Q: The target is a conserved domain protein from Bacteroidales.

Target sequence: MNNYNKNQELIRKYIRELIDDGLKQMKDYNLSEELYGIWLKYSQQVLEITTKDYNPAILLNYLSVVMSINPQLKPFQKIGICLDYLIGVLRII

Starting minibinder: SEELKKLSIEFIKALGEGTPEKIEEGRKLAKEMLSIVPEENREFWEKILPMLVEKVPNRSAEQREQVLNALLKIIDIQAAQAAAANQ

A model of the two together, with the target as the first chain:
């Protein structure tokens, strides 16, 4: 049986690693669109694996945030918006 | 998968050389990668690979390394996702 409490430390570790990687990339004002695109997909797949059994709405709400990002923003700004959400996820799990 | 990682390394290396011949080699590698990616991941790879062919030849060596490392990470998480789906 999948037990949320038994996996919580691992879930936090994966999400923290994702956030740390995103924070490093966000520091690059000239972050390329392709590097952002790869990180964005990576972030979605991390959330899917880590939160599917805990609360599948977390991924769905993340995708809604992503779809709402102003497409005119630079990649480093877009990743910052994603990180705001992910930091919030880390606080509630 | 290990084969997709090998192809990714060759792909970025070829694009980094930047000659027309090496960029065409990159396009062939991209097609080979698409032939082996699982269906659930195909949409991502179909979008990202043409973008990389266009952009990577104009990137610095450091930026190309960052792209390769990001590809290797997503290959790992996609493999982990596939393993979880089979549990």
């Amino acid at each position: 049986m999948n037990n949320y409490n038994k996996n919580q430390e691992l879930i936090r570790k994966y999400i923290r690693e994702l956030i740390d990687d995103g924070l490093k990339q966000m520091k690059d004002y000239n972050l390329s669109e392709e590097l952002y695109g790869i990180w964005l997909k990576y972030s979605q797949q991390v959330l899917e694996i880590t939160t599917k059994d805990y609360n599948p709405a977390i991924l769905l709400n993340y995708l809604s945030v992503v779809m709402s990002i102003n497409p005119q923003l630079k990649p480093f700004q877009k990743i910052g918006i994603c990180l705001d959400y992910l930091i919030g996820v880390l606080r509630i799990i | 998968s290990e084969e997709l990682k090998k192809l990714s390394i060759e792909f970025i290396k070829a694009l980094g050389e930047g000659t027309p011949e090496k960029i065409e080699e990159g396009r062939k590698l991209a097609k080979e990668m698409l032939s082996i990616v699982p269906e659930e991941n195909r949409e991502f790879w179909e979008k990202i690979l043409p973008m990389l062919v266009e952009k990577v030849p104009n990137r610095s060596a450091e930026q190309r390394e960052q792209v390769l490392n990001a590809l290797l990470k997503i290959i790992d998480i996609q493999a982990a996702q596939a393993a979880a789906a089979n549990q």

A: All structures and outcomes here are computed predictions, with no binding measured.

Q: What's the verdict on the binder mutant E40D/F44M?

A: Unfavorable: much weaker predicted binding. In the binder's third helix, F44 rests against target I38 and K41, while E40 makes no lasting contact. The mutant cannot be placed reliably. Losing the aromatic ring is a plausible cause, though the two changes aren't separated. The starting design remains the parent sequence.

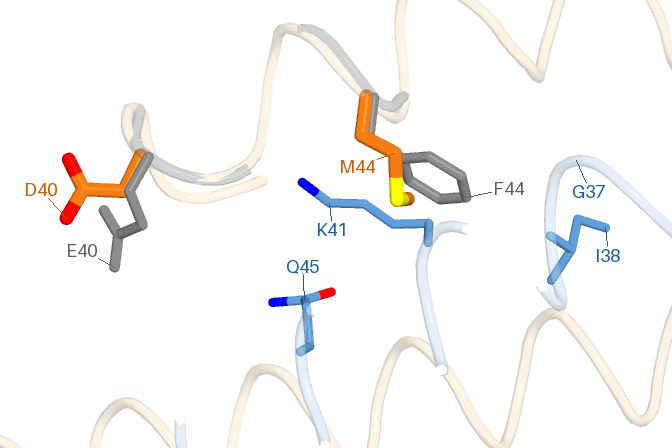
E40D/F44M overlaid on the parent's pose near target G37, I38, K41 and Q45, with old side chains gray, new ones orange and target residues blue. In every panel, a dashed line is a polar contact in that particular model; the text follows the consensus of the predictions, so the two can differ.

Q: Does K55R/Q81M outperform the parent sequence?

A: No, it is predicted to underperform. Binder K55, in helix 3, lies against target E34. Binder Q81, in helix 4, hydrogen-bonds to target Q45 and E48 and touches I49. The mutant shifts, and neither new residue holds a contact, perhaps because methionine cannot replace those hydrogen bonds.

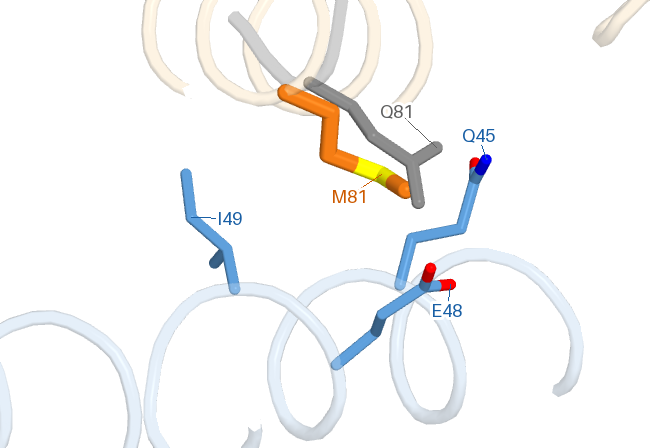
Q81M beside target Q45, E48 and I49.

Q: Would L52I/R59K make a stronger or weaker binder?

A: Neither; predicted binding is comparable, so the parent sequence stays. Binder L52 in helix 3 touches target E34, which forms a salt bridge with the binder's loop residue R59. The mutant sits differently, with I52 against target L60 and K59 hydrogen-bonded to the backbone of target D53, so the tie doesn't show that these side chains are interchangeable.

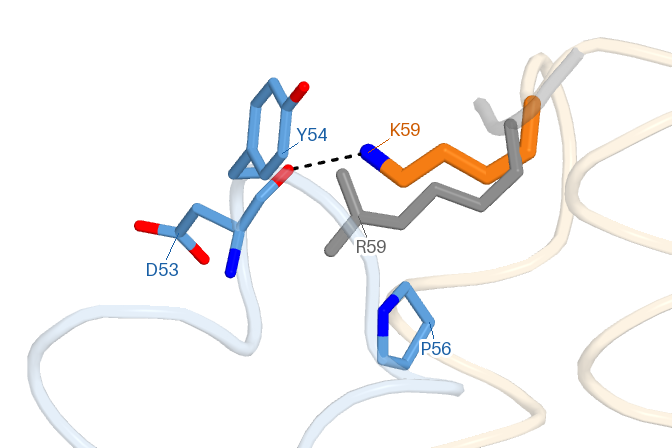
R59K near target D53, Y54 and P56, with the parent overlaid on the new pose.

Q: Does binding go down after I48L/I74Y?

A: Yes, it is predicted to drop sharply. Binder I48 in helix 3 meets target I38, and binder I74 in helix 4 nestles against target K41 and Y42. No dependable arrangement emerges for the mutant. Tyrosine may be too bulky here, or leucine the wrong shape.

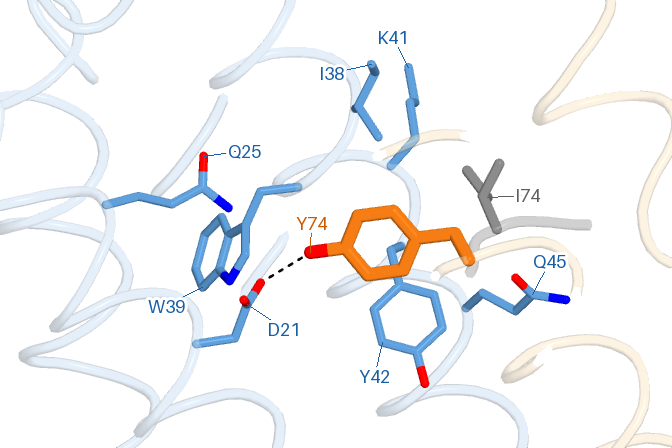
I74Y among target residues including I38, K41 and Y42.

Q: Is K55R/A80L predicted to improve on the parent sequence?

A: Yes, an improvement, and both changes carry forward. Binder R55 keeps lysine's contact with target E34 and adds a salt bridge. In helix 4, A80 grazes target I49, while L80 grazes both that residue and target Y14. The charge pairing may help, but K55R also appears in the unsuccessful Q81M mutant, so it guarantees nothing.

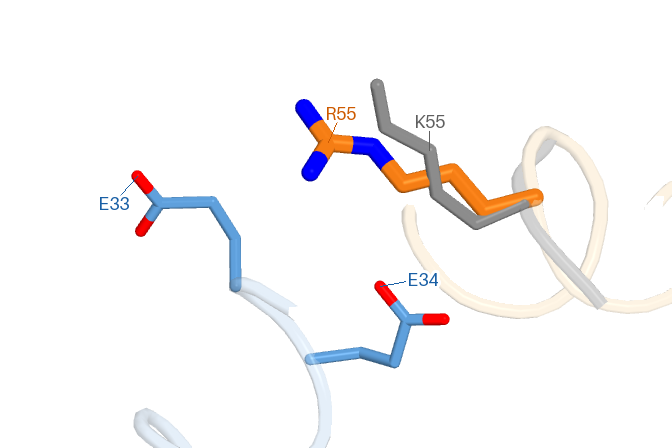
K55R beside target E33 and E34.

Q: I74A/Q81R: gain, loss, or wash?

A: A large predicted loss. The mutant has no reliable placement, so neither I74's packing against target K41 and Y42 nor Q81's hydrogen bonds have a clear replacement. Alanine probably leaves a hollow in the interface, though arginine's share is unresolved.

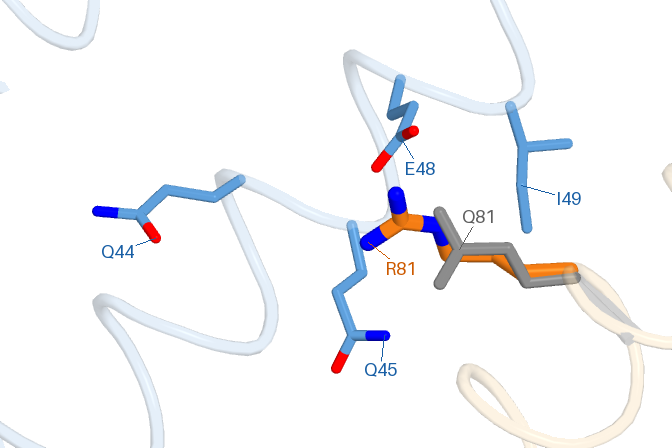
Q81R overlaid on the parent's pose near target Q44, Q45, E48 and I49.

Q: What's the verdict on R55Y/I77M?

A: Unfavorable: weaker modelled binding. Binder R55 pairs with target E34, and I77 in helix 4 fits against target Y42, Q45, V46 and I49. The mutant relocates, putting Y55 against target D53, N55 and P56, and M77 against target M67. Losing both a charge and a branched side chain may undermine the original site.

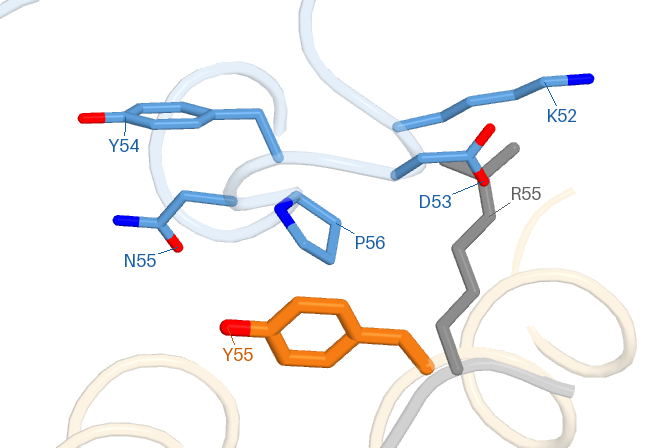
R55Y near target K52 through P56, with the parent overlaid on the new pose.

Q: Does I77S/L80I outperform the parent sequence?

A: No, it underperforms in the prediction. The binder adopts another pose, where S77 touches target M67 and hydrogen-bonds to target S68, and I80 loses leucine's light contacts. Serine is probably too small and polar for the largely hydrophobic patch that I77 covers.

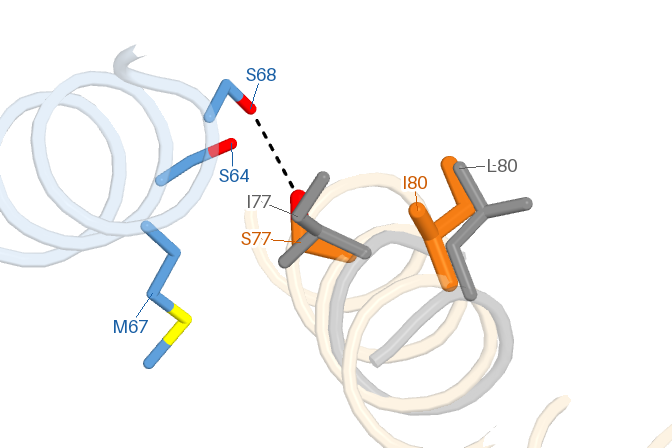
I77S/L80I near target S64, M67 and S68, with the parent overlaid on the new pose.

Q: Would F44W/Q66W bind more strongly or more weakly?

A: Much more weakly, as computed. Binder F44 lies against target I38 and K41, and Q66 in helix 4 against target L35. With two tryptophans, no convincing complex emerges. Either large ring might crowd its neighbors.

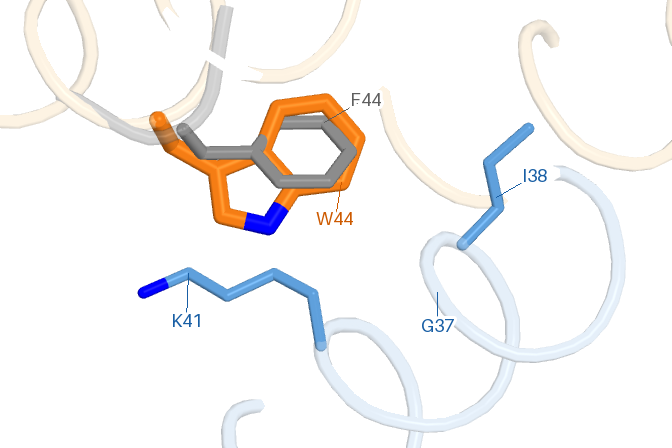
F44W overlaid on the parent's pose near target G37, I38 and K41.

Q: Does binding go down with N41H/Q81E?

A: Yes, predicted binding falls steeply. Binder N41 in helix 3 only brushes target Q45, whereas H41 rests against it and forms a hydrogen bond. Binder E81 still touches target I49 but loses the hydrogen bonds to target Q45 and E48. Repulsion between the two glutamates may outweigh anything histidine adds.

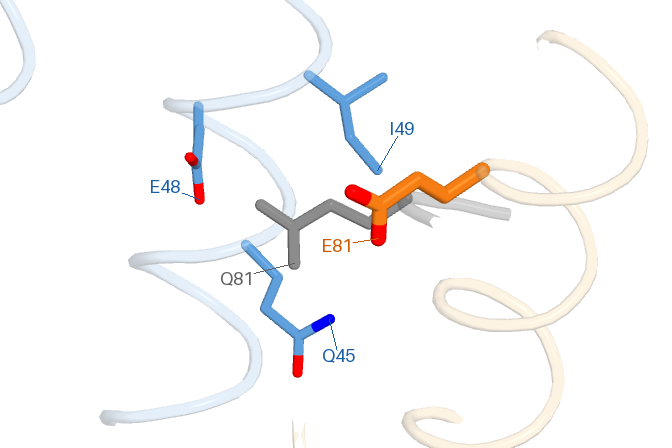
Q81E beside target Q45, E48 and I49.

Q: Is R59A/L71T expected to be an improvement?

A: No, a large predicted step backward, with the binder's position left uncertain. Alanine cannot form R59's salt bridge to target E34, and threonine offers less hydrophobic surface than L71, which meets target I38 from helix 4. Either loss could matter.

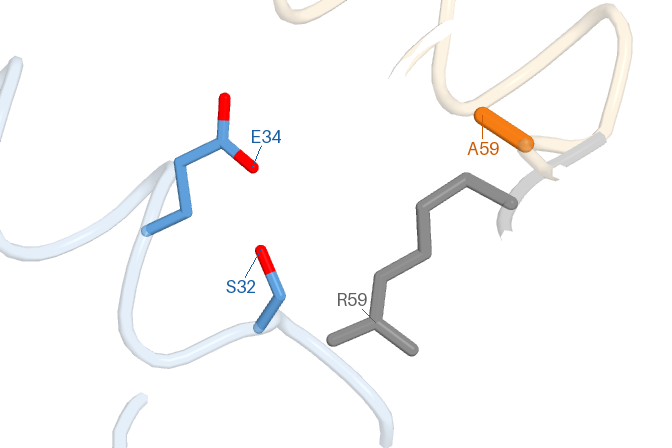
R59A beside target S32 and E34.

Q: F44M/Q81L: gain, loss, or wash?

A: A large computed loss. Binder M44 keeps target K41 but loses I38, and as the pose shifts, binder L71 loses I38 too. Binder L81 touches target Q45, E48 and I49 without glutamine's hydrogen bonds. Uncovering I38 and giving polar groups a nonpolar partner may both cost something.

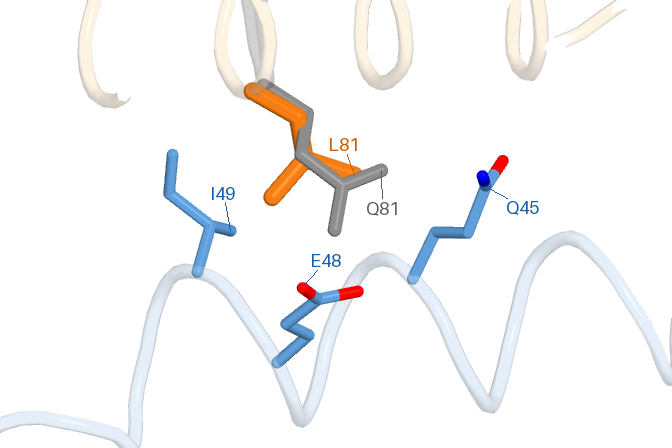
Q81L beside target Q45, E48 and I49.

Q: What's the verdict on R59S/I77K?

A: Unfavorable: weaker predicted binding, in a different pose. Binder S59 merely skims target P56, where arginine bridges to target E34. Binder K77 leaves isoleucine's patch to touch target S64 and hydrogen-bond to target S68. A charge probably suits that hydrophobic patch poorly, though the lost salt bridge may also contribute.

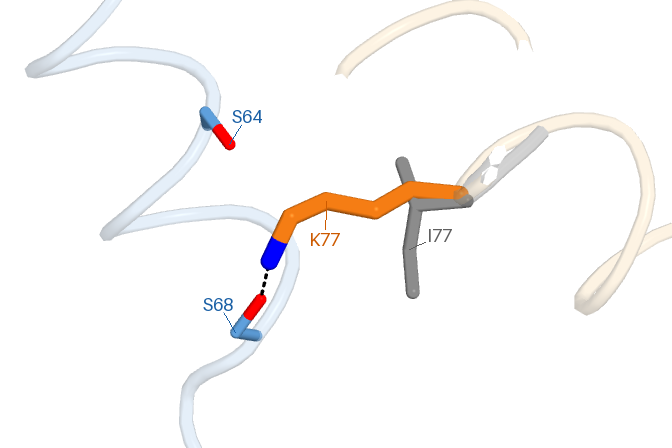
I77K near target S64 and S68, with the parent overlaid on the new pose.

Q: Does R55L/I74M outperform the parent sequence?

A: No, it is predicted to underperform badly, with no trustworthy placement. Leucine cannot reproduce R55's salt bridge to target E34, and flexible methionine may fit target K41 and Y42 less snugly than I74 does.

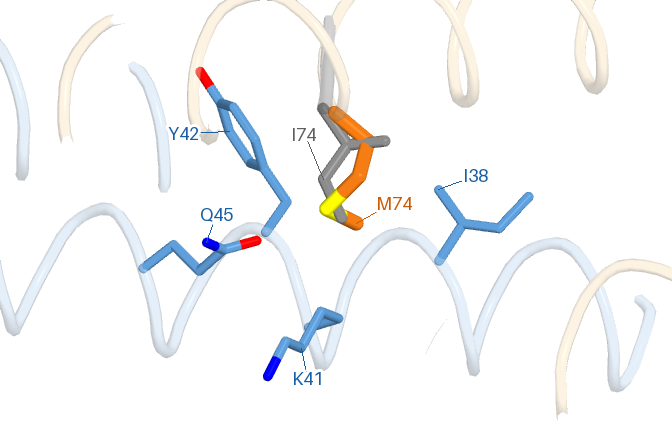
I74M overlaid on the parent's pose near target I38, K41, Y42 and Q45.

Q: Would E40D/Q81R make a stronger or weaker binder?

A: Stronger, by prediction, and it becomes the parent sequence. Binder R81 trades glutamine's hydrogen bonds for a salt bridge with target E48 and lies along target Q45, E48 and I49. Binder D40, like E40, has no lasting contact. Elsewhere, binder N41 gains a hydrogen bond to target Q45, while binder I77 loses target I49. The charge pair is the likeliest benefit, though it isn't isolated. Both changes also occur in unsuccessful mutants, which casts suspicion on their partners there, F44M and I74A.

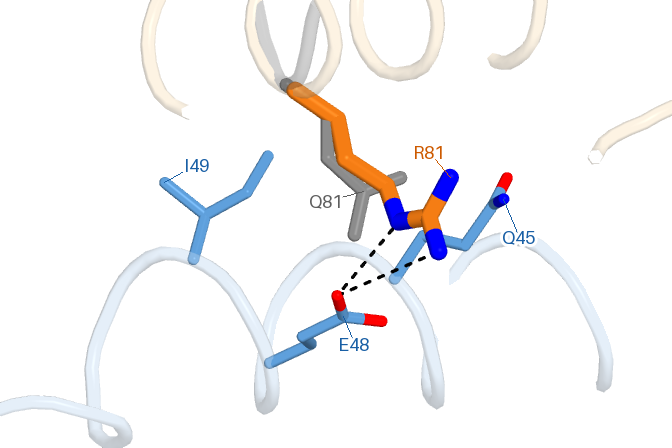
Q81R beside target Q45, E48 and I49.

Q: Does binding go down after Q66V/K73N?

A: Yes, modelled binding falls a long way. In helix 4, binder Q66 touches target L35, while K73 forms a salt bridge with target D21 and leans on target Y42. The mutant finds no reliable pose, possibly because short, neutral asparagine lacks lysine's reach and charge. Valine may contribute too.

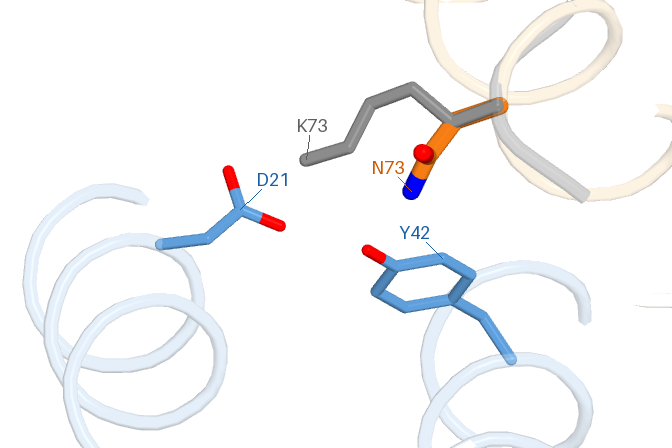
K73N overlaid on the parent's pose near target D21 and Y42.

Q: Is A70L/Q78N predicted to improve on the parent sequence?

A: No, a large predicted step backward. In helix 4, L70 keeps alanine's contact with target I38 and adds target W39. Binder N78 keeps glutamine's hydrogen bond to target Q45 but loses its packing. Other contacts rearrange: binder R81 no longer lies against target Q45 and E48, and binder I77 exchanges target V46 for Y14 and I49. These mixed gains and losses don't clearly explain so large a drop.

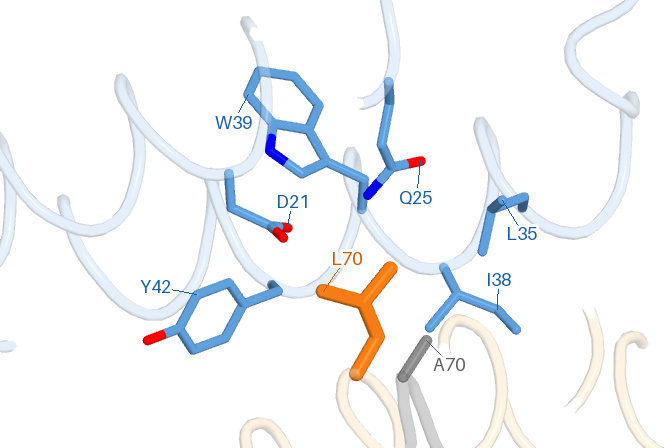
A70L among target residues including L35, I38, W39 and Y42.

Q: Which design comes out best overall?

A: The one carrying E40D/K55R/A80L/Q81R. It is predicted to bind far better than the start, with a confidently modelled interface.

Its sequence: SEELKKLSIEFIKALGEGTPEKIEEGRKLAKEMLSIVPEDNREFWEKILPMLVERVPNRSAEQREQVLNALLKIIDIQALRAAAANQ

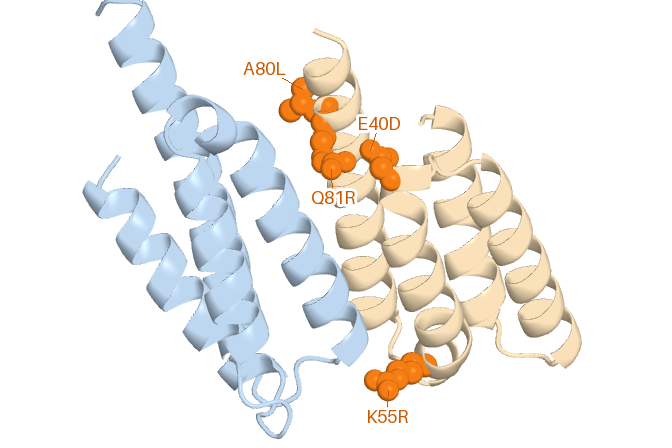
The final complex, with the target pale blue, the binder pale orange and side chains that differ from the start as orange spheres.

Q: What does this target want from a binder?

A: The predictions favor a hydrophobic center flanked by positive charges, although paired changes make each position's role an inference. Binder F44, I48, A70, L71 and I74 surround target I38, while binder I74, I77 and L80 extend the cover across target Y42, V46 and I49. The preferred side chains are phenylalanine at 44, small alanine at 70 and branched aliphatic ones at the rest.

Around that center, the predictions favor binder arginines at 55 and 59 for target E34, lysine at 73 for target D21, and arginine at 81 for target E48. The amides of binder N41 and Q78 supply hydrogen bonds to target Q45.

They disfavor mutants that resize the central side chains, put polar residues at 71 or 77, remove the positive charges, or place an acidic or nonpolar residue at 81.